# Tuning a nanobody against a cyanobacterial AIG2-like protein

The target is a gamma-glutamylcyclotransferase AIG2-like domain-containing protein from Cyanophyceae, possibly just one domain of it. The binder is a 121-residue nanobody.

Target sequence: MKYIKVFVYGTLKPGEVNYQFYCAEYVVHFFPAVAKGVLYKLPIGYPAMTKGDSNVHGFVLLFKNPLVLSELDKLEDYHPKRSPEKNEYQRQIINTFSSDGKYLGKAWSYLMSQERVELLGSQILPGGLWKP

Starting nanobody: QVQLQESGGGLVQAGGSLRLSCAASRSNIAIPAVNWYRQPPGMQRELVATIILLGTTTYADSVKGRFTISRDRARNTVYLQMNSLKPEDTGVYYCNAITTDRGGLNIRSYWGQGTQVTVSS

Predicted starting complex, target first:
């Protein structure tokens, strides 16, 4: 059986509030990771990553049960059959790396469009690390 | 906001069975935990059973082996199957849903209006 891998950079990170609700009982393993993108803090306080060439720091979470992904979709307001512009976040496959740049493989992640972060008036986090 | 509707209560003889249902109003809101509580006559509300996210369950000692909580994700409904009922199981049974938002800023607790269960000897 293959693991479901999810790169998280916000409230789903180990030690953050939504990890306890969505991940702690189901995660098999996790490790620190970096993804290429640009990290923003939304005006309402939680983060969004866009496509881009900067480093975003987070974790890869491994799950055996694929139904975890459908619950994360609800939290992130991702609906696969809805027009992407109506989703708050879009789920997509990304590449992940170690802090020294070693490729760690692909993972699912939830990204926001550049247009949406700009529309919301979001603030860049230039270090690529979100803390609540 | 989540609206919860309990059903399935009623009068039953000791040793009998009932199945309670808790239907949530919105199928695409994240509800990581659902609880059943009960309030016996003249007593405080007490936790009976919990189901977390994908089916991890816990039970009060007084109902272990007799009650089973389950979740139908397609119908957005949680059930409490109550077997081998005793007069002490009499009370109003309440469904309780816990929600969070994406930011973790709002952990909310929503309650149904309750359904009466009466177990006669």
């Amino acid at each position: 059986m293959k693991y479901i891998k999810v790169f998280v950079y916000g409230t789903l990170k180990p030690g953050e509030v939504n990890y306890q609700f969505y991940c702690a009982e189901y995660v098999v393993h996790f490790f620190p990771a970096v993804a290429k993108g640009v990290l923003y803090k939304l005006p309402i306080g939680y983060p969004a990553m866009t496509k881009g060439d900067s480093n975003v720091h987070g974790f890869v979470l491994l799950f055996k049960n694929p139904l975890v992904l459908s619950e994360l979709d609800k939290l992130e307001d991702y609906h696969p059959k809805r027009s992407p512009e109506k989703n708050e976040y879009q789920r997509q496959i990304i590449n992940t790396f170690s802090s020294d740049g070693k490729y760690l493989g692909k993972a699912w992640s939830y990204l926001m469009s550049q247009e949406r972060v700009e529309l919301l008036g979001s603030q860049i986090l230039p270090g690529g690390l979100w803390k609540p | 906001q989540v609206q919860l509707q309990e059903s399935g209560g009623g009068l039953v003889q000791a040793g009998g069975s009932l199945r309670l249902s808790c239907a949530a109003s919105r199928s695409n809101i994240a509800i990581p935990a659902v609880n059943w509580y009960r309030q016996p006559p003249g007593m405080q509300r007490e936790l009976v059973a919990t189901i977390i996210l994908l089916g991890t369950t816990t039970y009060a000692d007084s109902v272990k082996g007799r009650f089973t909580i389950s979740r139908d994700r397609a119908r957005n409904t949680v059930y409490l199957q109550m077997n081998s009922l005793k007069p002490e199981d009499t009370g109003v049974y309440y469904c309780n849903a816990i929600t969070t938002d994406r930011g973790g800023l709002n952990i909310r607790s929503y309650w149904g209006q309750g359904t009466q269960v009466t177990v006669s000897s």

The site takes in helical residues between Val17 and Tyr26 and between Leu67 and Leu75, a bit of strand at Gly45 and Tyr46, and nearby loops. Numbering is sequential along each chain, with no antibody scheme applied.

Every structure and binding outcome here is a computer prediction, and none has been measured. Each round makes a substitution in the current lead, the best design so far, beginning with a nanobody that the model cannot confidently place on the target.

Round 1. Pro32→Val changes a CDR1 residue with no reliable contacts yet. Owing to this substitution, the predicted complex weakens. The variant has no trustworthy pose either, so contacts cannot explain the drop.

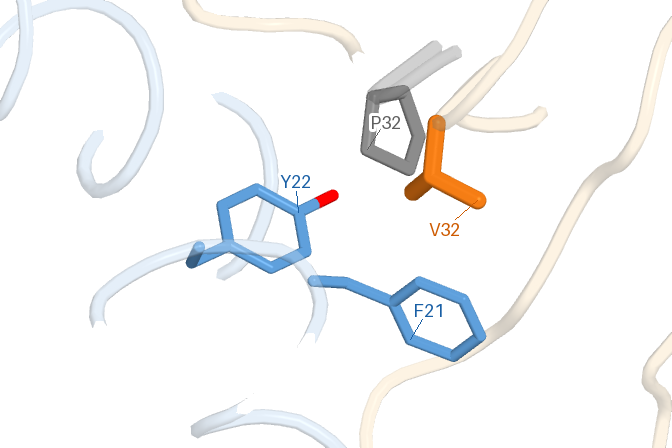
Pro32→Val near target Phe21 and Tyr22, with the old side chain in gray, the new one in orange and target residues in blue. Each close-up shows one of several predicted models, with close polar atoms joined by dashes; only those that persist from model to model count as bonds in the text.

Round 2. Ala30→Ile enlarges another CDR1 residue whose partners are unknown. The extra bulk impairs predicted binding. The pose stays uncertain, and the starting design remains the lead.

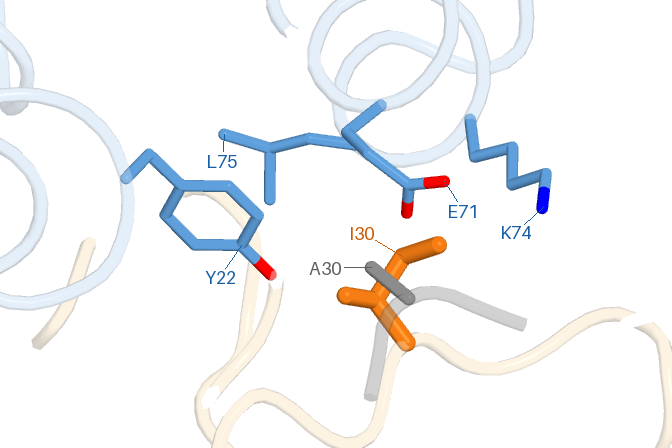
Ala30→Ile with target Tyr22, Glu71, Lys74 and Leu75.

Round 3. Consider Thr100→Leu, which trades a small polar CDR3 residue, also without assigned contacts, for a greasy one. Relative to the current lead, predicted affinity is lowered. Leucine lacks threonine's hydroxyl, but without a dependable pose we cannot tell whether that matters.

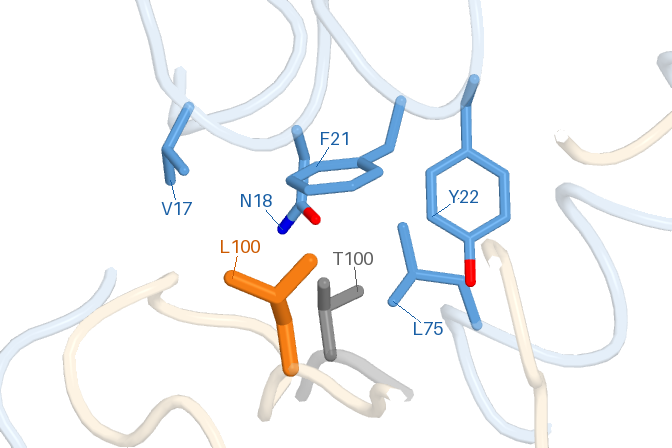
Thr100→Leu with target Val17, Asn18, Phe21, Tyr22 and Leu75.

Round 4. Ala30→Tyr tries an aromatic ring in place of the still unplaced alanine. With it, the modelled complex weakens, and no clear pose emerges. Both larger residues have fared worse than alanine, which may mean that room here is limited.

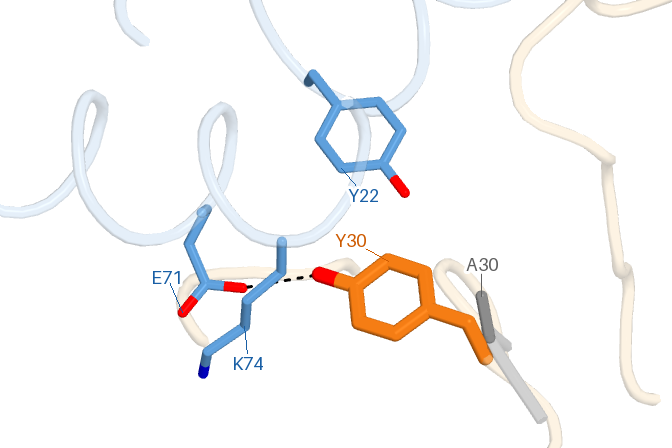
Ala30→Tyr with target Tyr22, Glu71 and Lys74, the old binder overlaid on the new pose.

Round 5. Asn28→Tyr replaces a small CDR1 amide that has no established partners. It improves predicted binding and becomes the current lead. There is now a confident pose, in which Tyr28 rests against target Lys74 and His79 and hydrogen bonds to the backbone of Tyr78. A broad ring with a polar tip probably anchors the loop by doing both jobs at once.

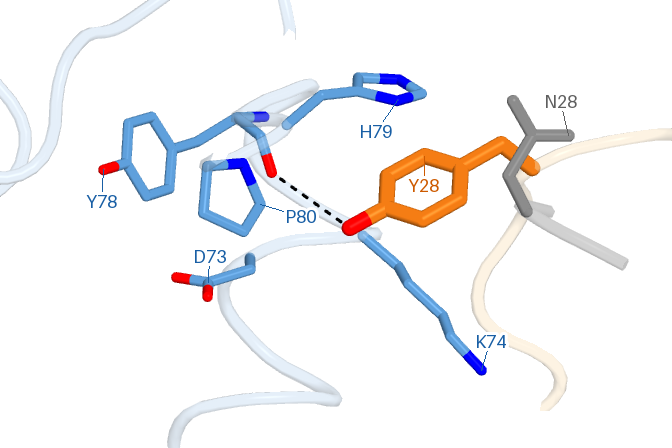
Asn28→Tyr with target Asp73, Lys74, Tyr78, His79 and Pro80.

Round 6. Consider Pro32→Ile, where the proline now lies against target Phe21 and Tyr22. Expected affinity falls below the lead's. Isoleucine touches the same rings, but binder Ala30 loses target Tyr22 and binder Leu54 loses target Asn65. Binder Arg71 also comes close to the like-charged target Lys74. New contacts, from binder Thr56 to target Glu25 and binder Thr100 to target Tyr22, apparently do not compensate. Proline's rigidity may help hold CDR1 in shape.

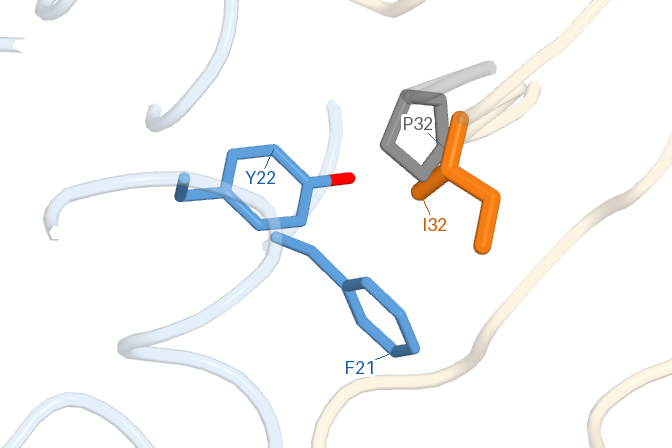
Pro32→Ile with target Phe21 and Tyr22.

Round 7. Ala33→Ile extends a CDR1 residue that makes no consistent contact with the target. Owing to the substitution, the predicted complex strengthens, and this is the new lead. Ile33 reaches target Phe21, likely covering hydrophobic surface that alanine is too short to touch.

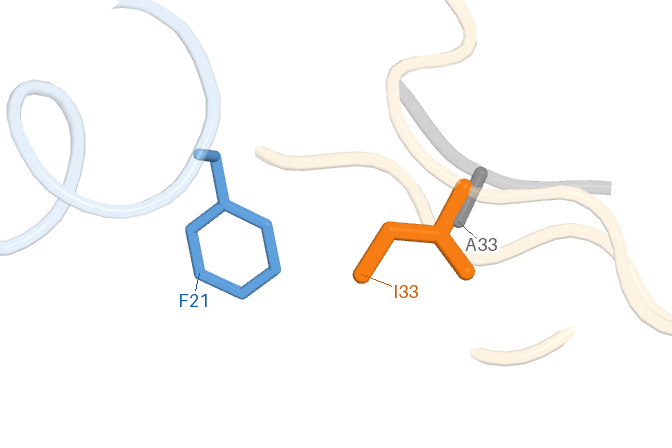
Ala33→Ile with target Phe21.

Round 8. Pro32→Val returns, this time beside Ile33, with the proline still on target Phe21 and Tyr22. It badly impairs predicted binding. Valine keeps both rings, and binder Thr100 gains contact with Tyr22, but the rest of CDR1 suffers: Tyr28 loses its hydrogen bond, Ala30 leaves target Tyr22, and Ile33 leaves target Phe21. Binder Arg71 again nears target Lys74. All the replacements at position 32 are consistent with proline positioning its neighbors.

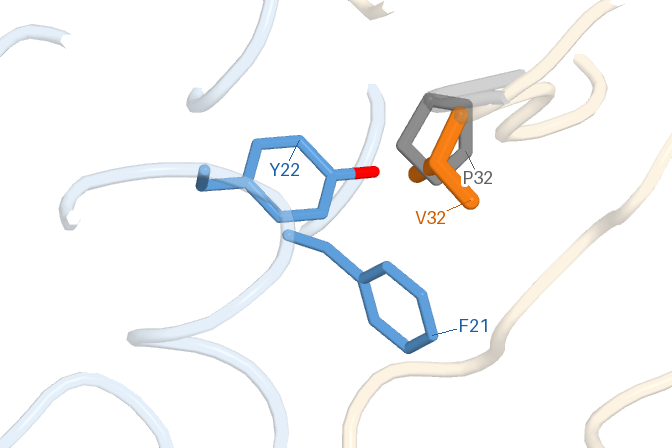
Pro32→Val with target Phe21 and Tyr22.

Round 9. Consider Leu105→Tyr in CDR3, where the leucine only grazes target Ile44. Predicted affinity is about the same, so the lead keeps leucine. Tyrosine brushes target Ile44, Gly45, Trp130 and Pro132, and such glancing contacts presumably add little.

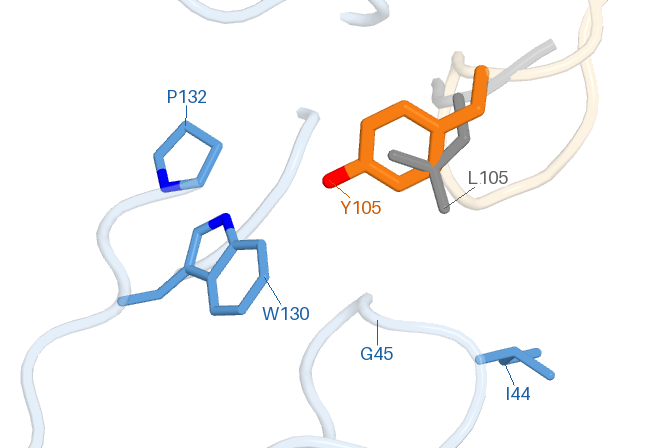
Leu105→Tyr with target Ile44, Gly45, Trp130 and Pro132.

Round 10. Leu54→Asp alters a CDR2 residue that nestles among target Tyr26, Asn65, Leu67 and Val68 and hydrogen bonds to Tyr26 through its backbone. The modelled complex weakens sharply, and the nanobody can no longer be placed with confidence. The likely reason is that a largely hydrophobic patch offers a carboxylate little in exchange for the water it must shed.

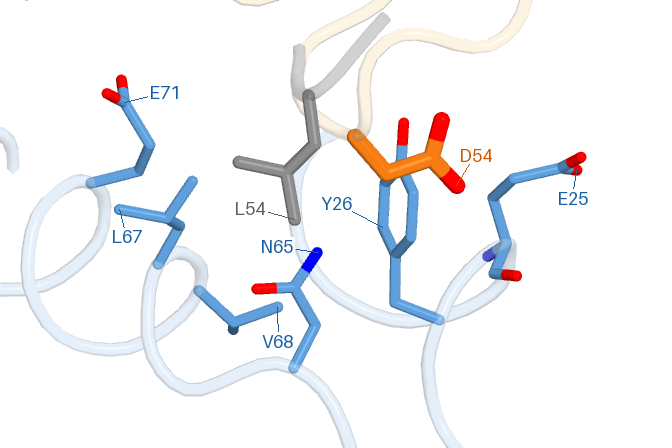
Leu54→Asp with target Glu25, Tyr26, Asn65, Leu67, Val68 and Glu71, the variant overlaid on the earlier design's pose.

Round 11. Thr56→Arg lengthens a CDR2 residue that just skims target Glu25 and Tyr26. It improves predicted binding and is carried forward alongside Tyr28 and Ile33. Arg56 lies along Glu25 and forms a salt bridge with it. That pairing seems to outweigh the loss of a backbone hydrogen bond from binder Asp101 to target Asn18.

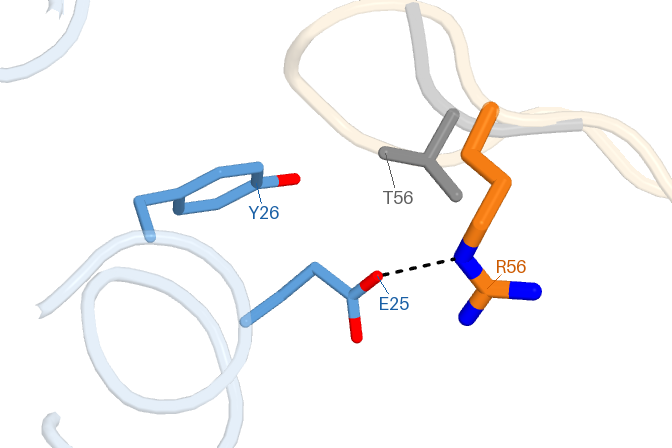
Thr56→Arg with target Glu25 and Tyr26.

Round 12. Consider Tyr28→His. The tyrosine currently sits against target Lys74, Tyr78 and His79 and bonds to the Tyr78 backbone. Relative to the lead, computed affinity is lowered. Histidine keeps that bond and adds one to His79, yet it packs only against Lys74 and His79. The larger ring's coverage appears to be worth more than the added hydrogen bond.

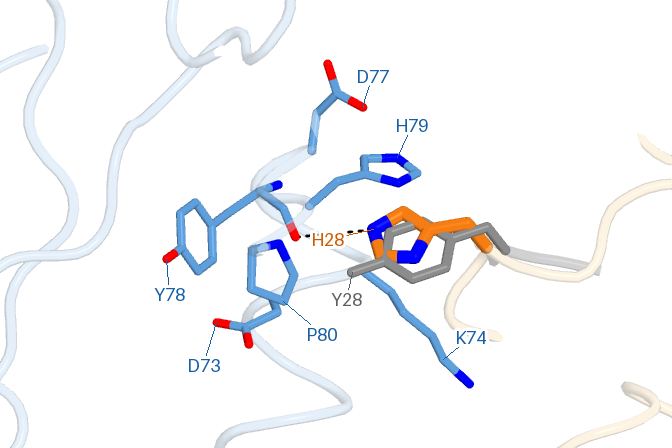
Tyr28→His with target Asp73, Lys74, Asp77, Tyr78, His79 and Pro80.

Round 13. Tyr28→Gln swaps the same ring, with its packing and its bond to target Tyr78, for a flexible amide. The predicted complex weakens greatly. Glutamine makes only faint contact with Lys74 and His79, and the bond is gone. Elsewhere, binder Arg73 meets target Leu67, while binder Thr100 loses its hydrogen bond to target Tyr22. Taken with asparagine and histidine, this suggests that position 28 needs a sizable aromatic face.

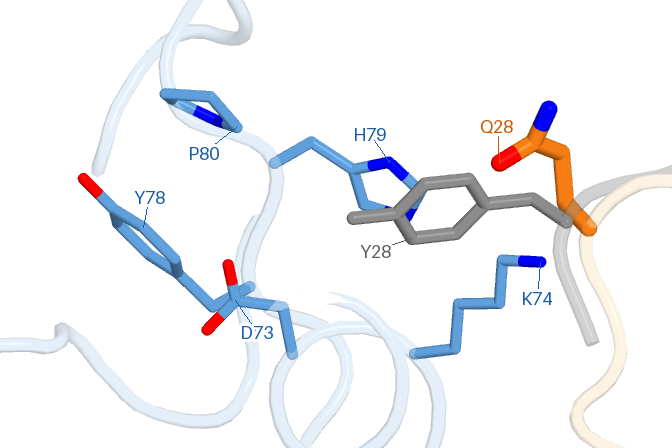
Tyr28→Gln with target Asp73, Lys74, Tyr78, His79 and Pro80.

Round 14. Gly104→Met adds a side chain where CDR3 lightly touches target Thr11, Val17 and Asn18. It impairs predicted binding. Methionine finds no lasting partner, and the bond from binder Thr100 to target Tyr22 gives way to one from the backbone of binder Ala30. Glycine may allow a loop shape that methionine disfavors.

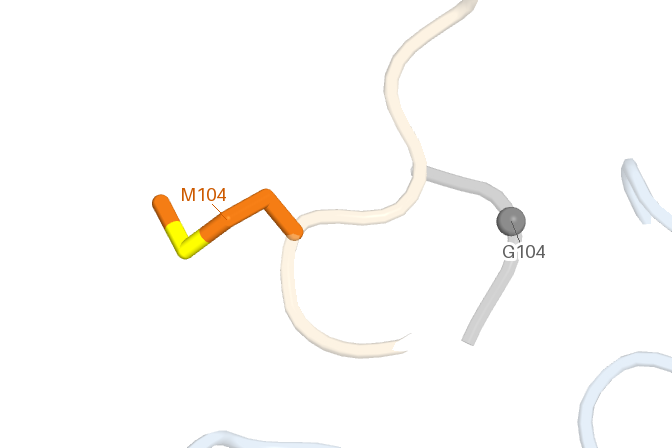
Gly104→Met, the old binder overlaid on the new pose, with no target residue near enough to draw.

Round 15. Consider Leu105→Ile, in a lead whose leucine now sits against target Gly45, Tyr46 and Trp130. Predicted affinity is essentially unchanged, and leucine stays. Isoleucine makes only light contact with target Ile44, Gly45 and Tyr46. Since tyrosine is tolerated too, the exact fit here seems to matter little.

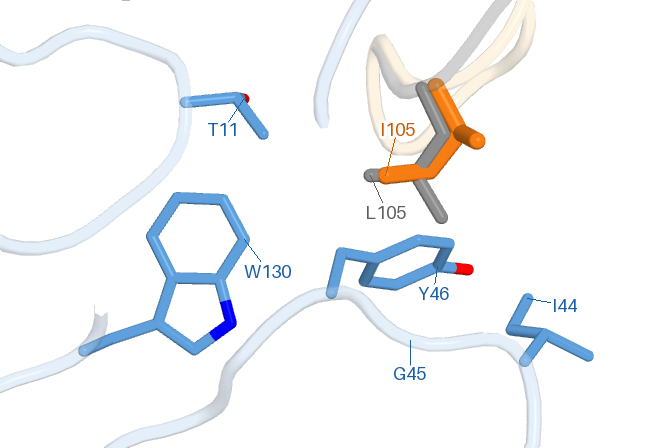
Leu105→Ile with target Thr11, Ile44, Gly45, Tyr46 and Trp130.

Round 16. Arg102→Tyr replaces a CDR3 residue that forms salt bridges with target Asp77 and Glu88. Owing to the swap, the modelled complex weakens. Tyrosine settles against target Tyr46 instead, and target Tyr22 again trades its bond with binder Thr100 for one with the Ala30 backbone. A neutral ring probably cannot make up for the lost charge pairing.

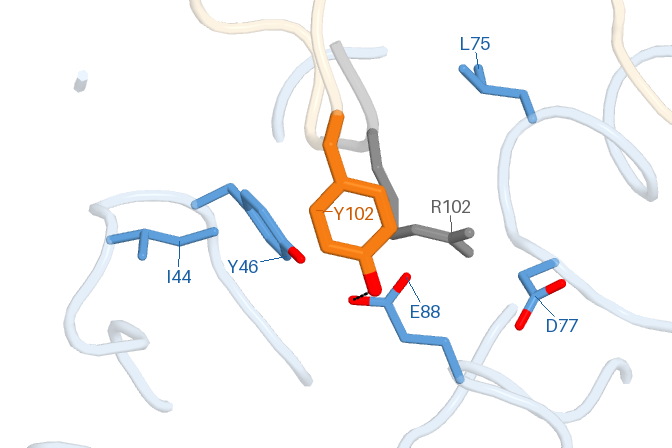
Arg102→Tyr with target Ile44, Tyr46, Leu75, Asp77 and Glu88.

The best design overall is the round 11 lead, carrying Asn28→Tyr, Ala33→Ile and Thr56→Arg. It has a confidently modelled interface and is predicted to bind far better than the start.

Final nanobody: QVQLQESGGGLVQAGGSLRLSCAASRSYIAIPIVNWYRQPPGMQRELVATIILLGRTTYADSVKGRFTISRDRARNTVYLQMNSLKPEDTGVYYCNAITTDRGGLNIRSYWGQGTQVTVSS

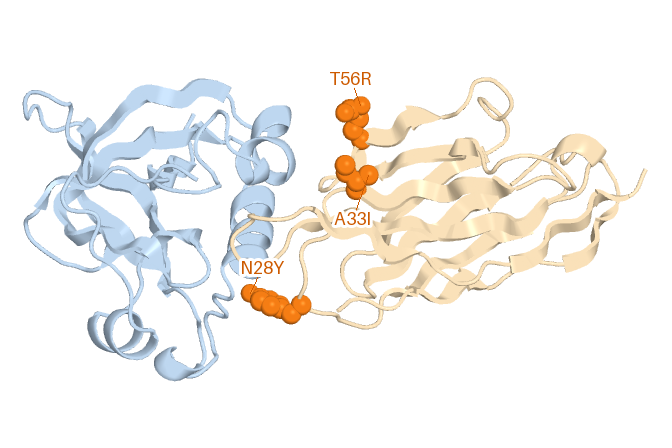
The final complex, with the target in pale blue, the binder in pale orange and the side chains that differ from the start as orange spheres.

So what does this target want? The predictions favor hydrophobic cover for its aromatic residues Phe21, Tyr22 and Tyr26. Binder Ala30, Pro32, Ile33, Ile98 and Ile107 cover the first two between them, while Ile52, Leu53 and Leu54 gather on Tyr26. Binder Thr99 and Thr100 add hydrogen bonds to target Tyr22. Of these positions, 52, 53, 98, 99 and 107 are never varied, so their roles rest on the modelled structure alone.

Around that core, the predictions favor a large aromatic with a hydrogen-bonding tip at binder position 28, facing target Lys74, Tyr78 and His79. They also favor arginines opposite the target's acids, at 56 for Glu25 and at 102 for Asp77 and Glu88. Position 105 accepts several bulky side chains about equally.

The clearest things to avoid are an acid at 54, a smaller residue at 28 and the loss of proline at 32. The predictions also argue against giving up the charge at 102 or the glycine at 104. Bulk at 30 and leucine at 100 look unfavorable too, though that evidence comes only from designs with uncertain poses.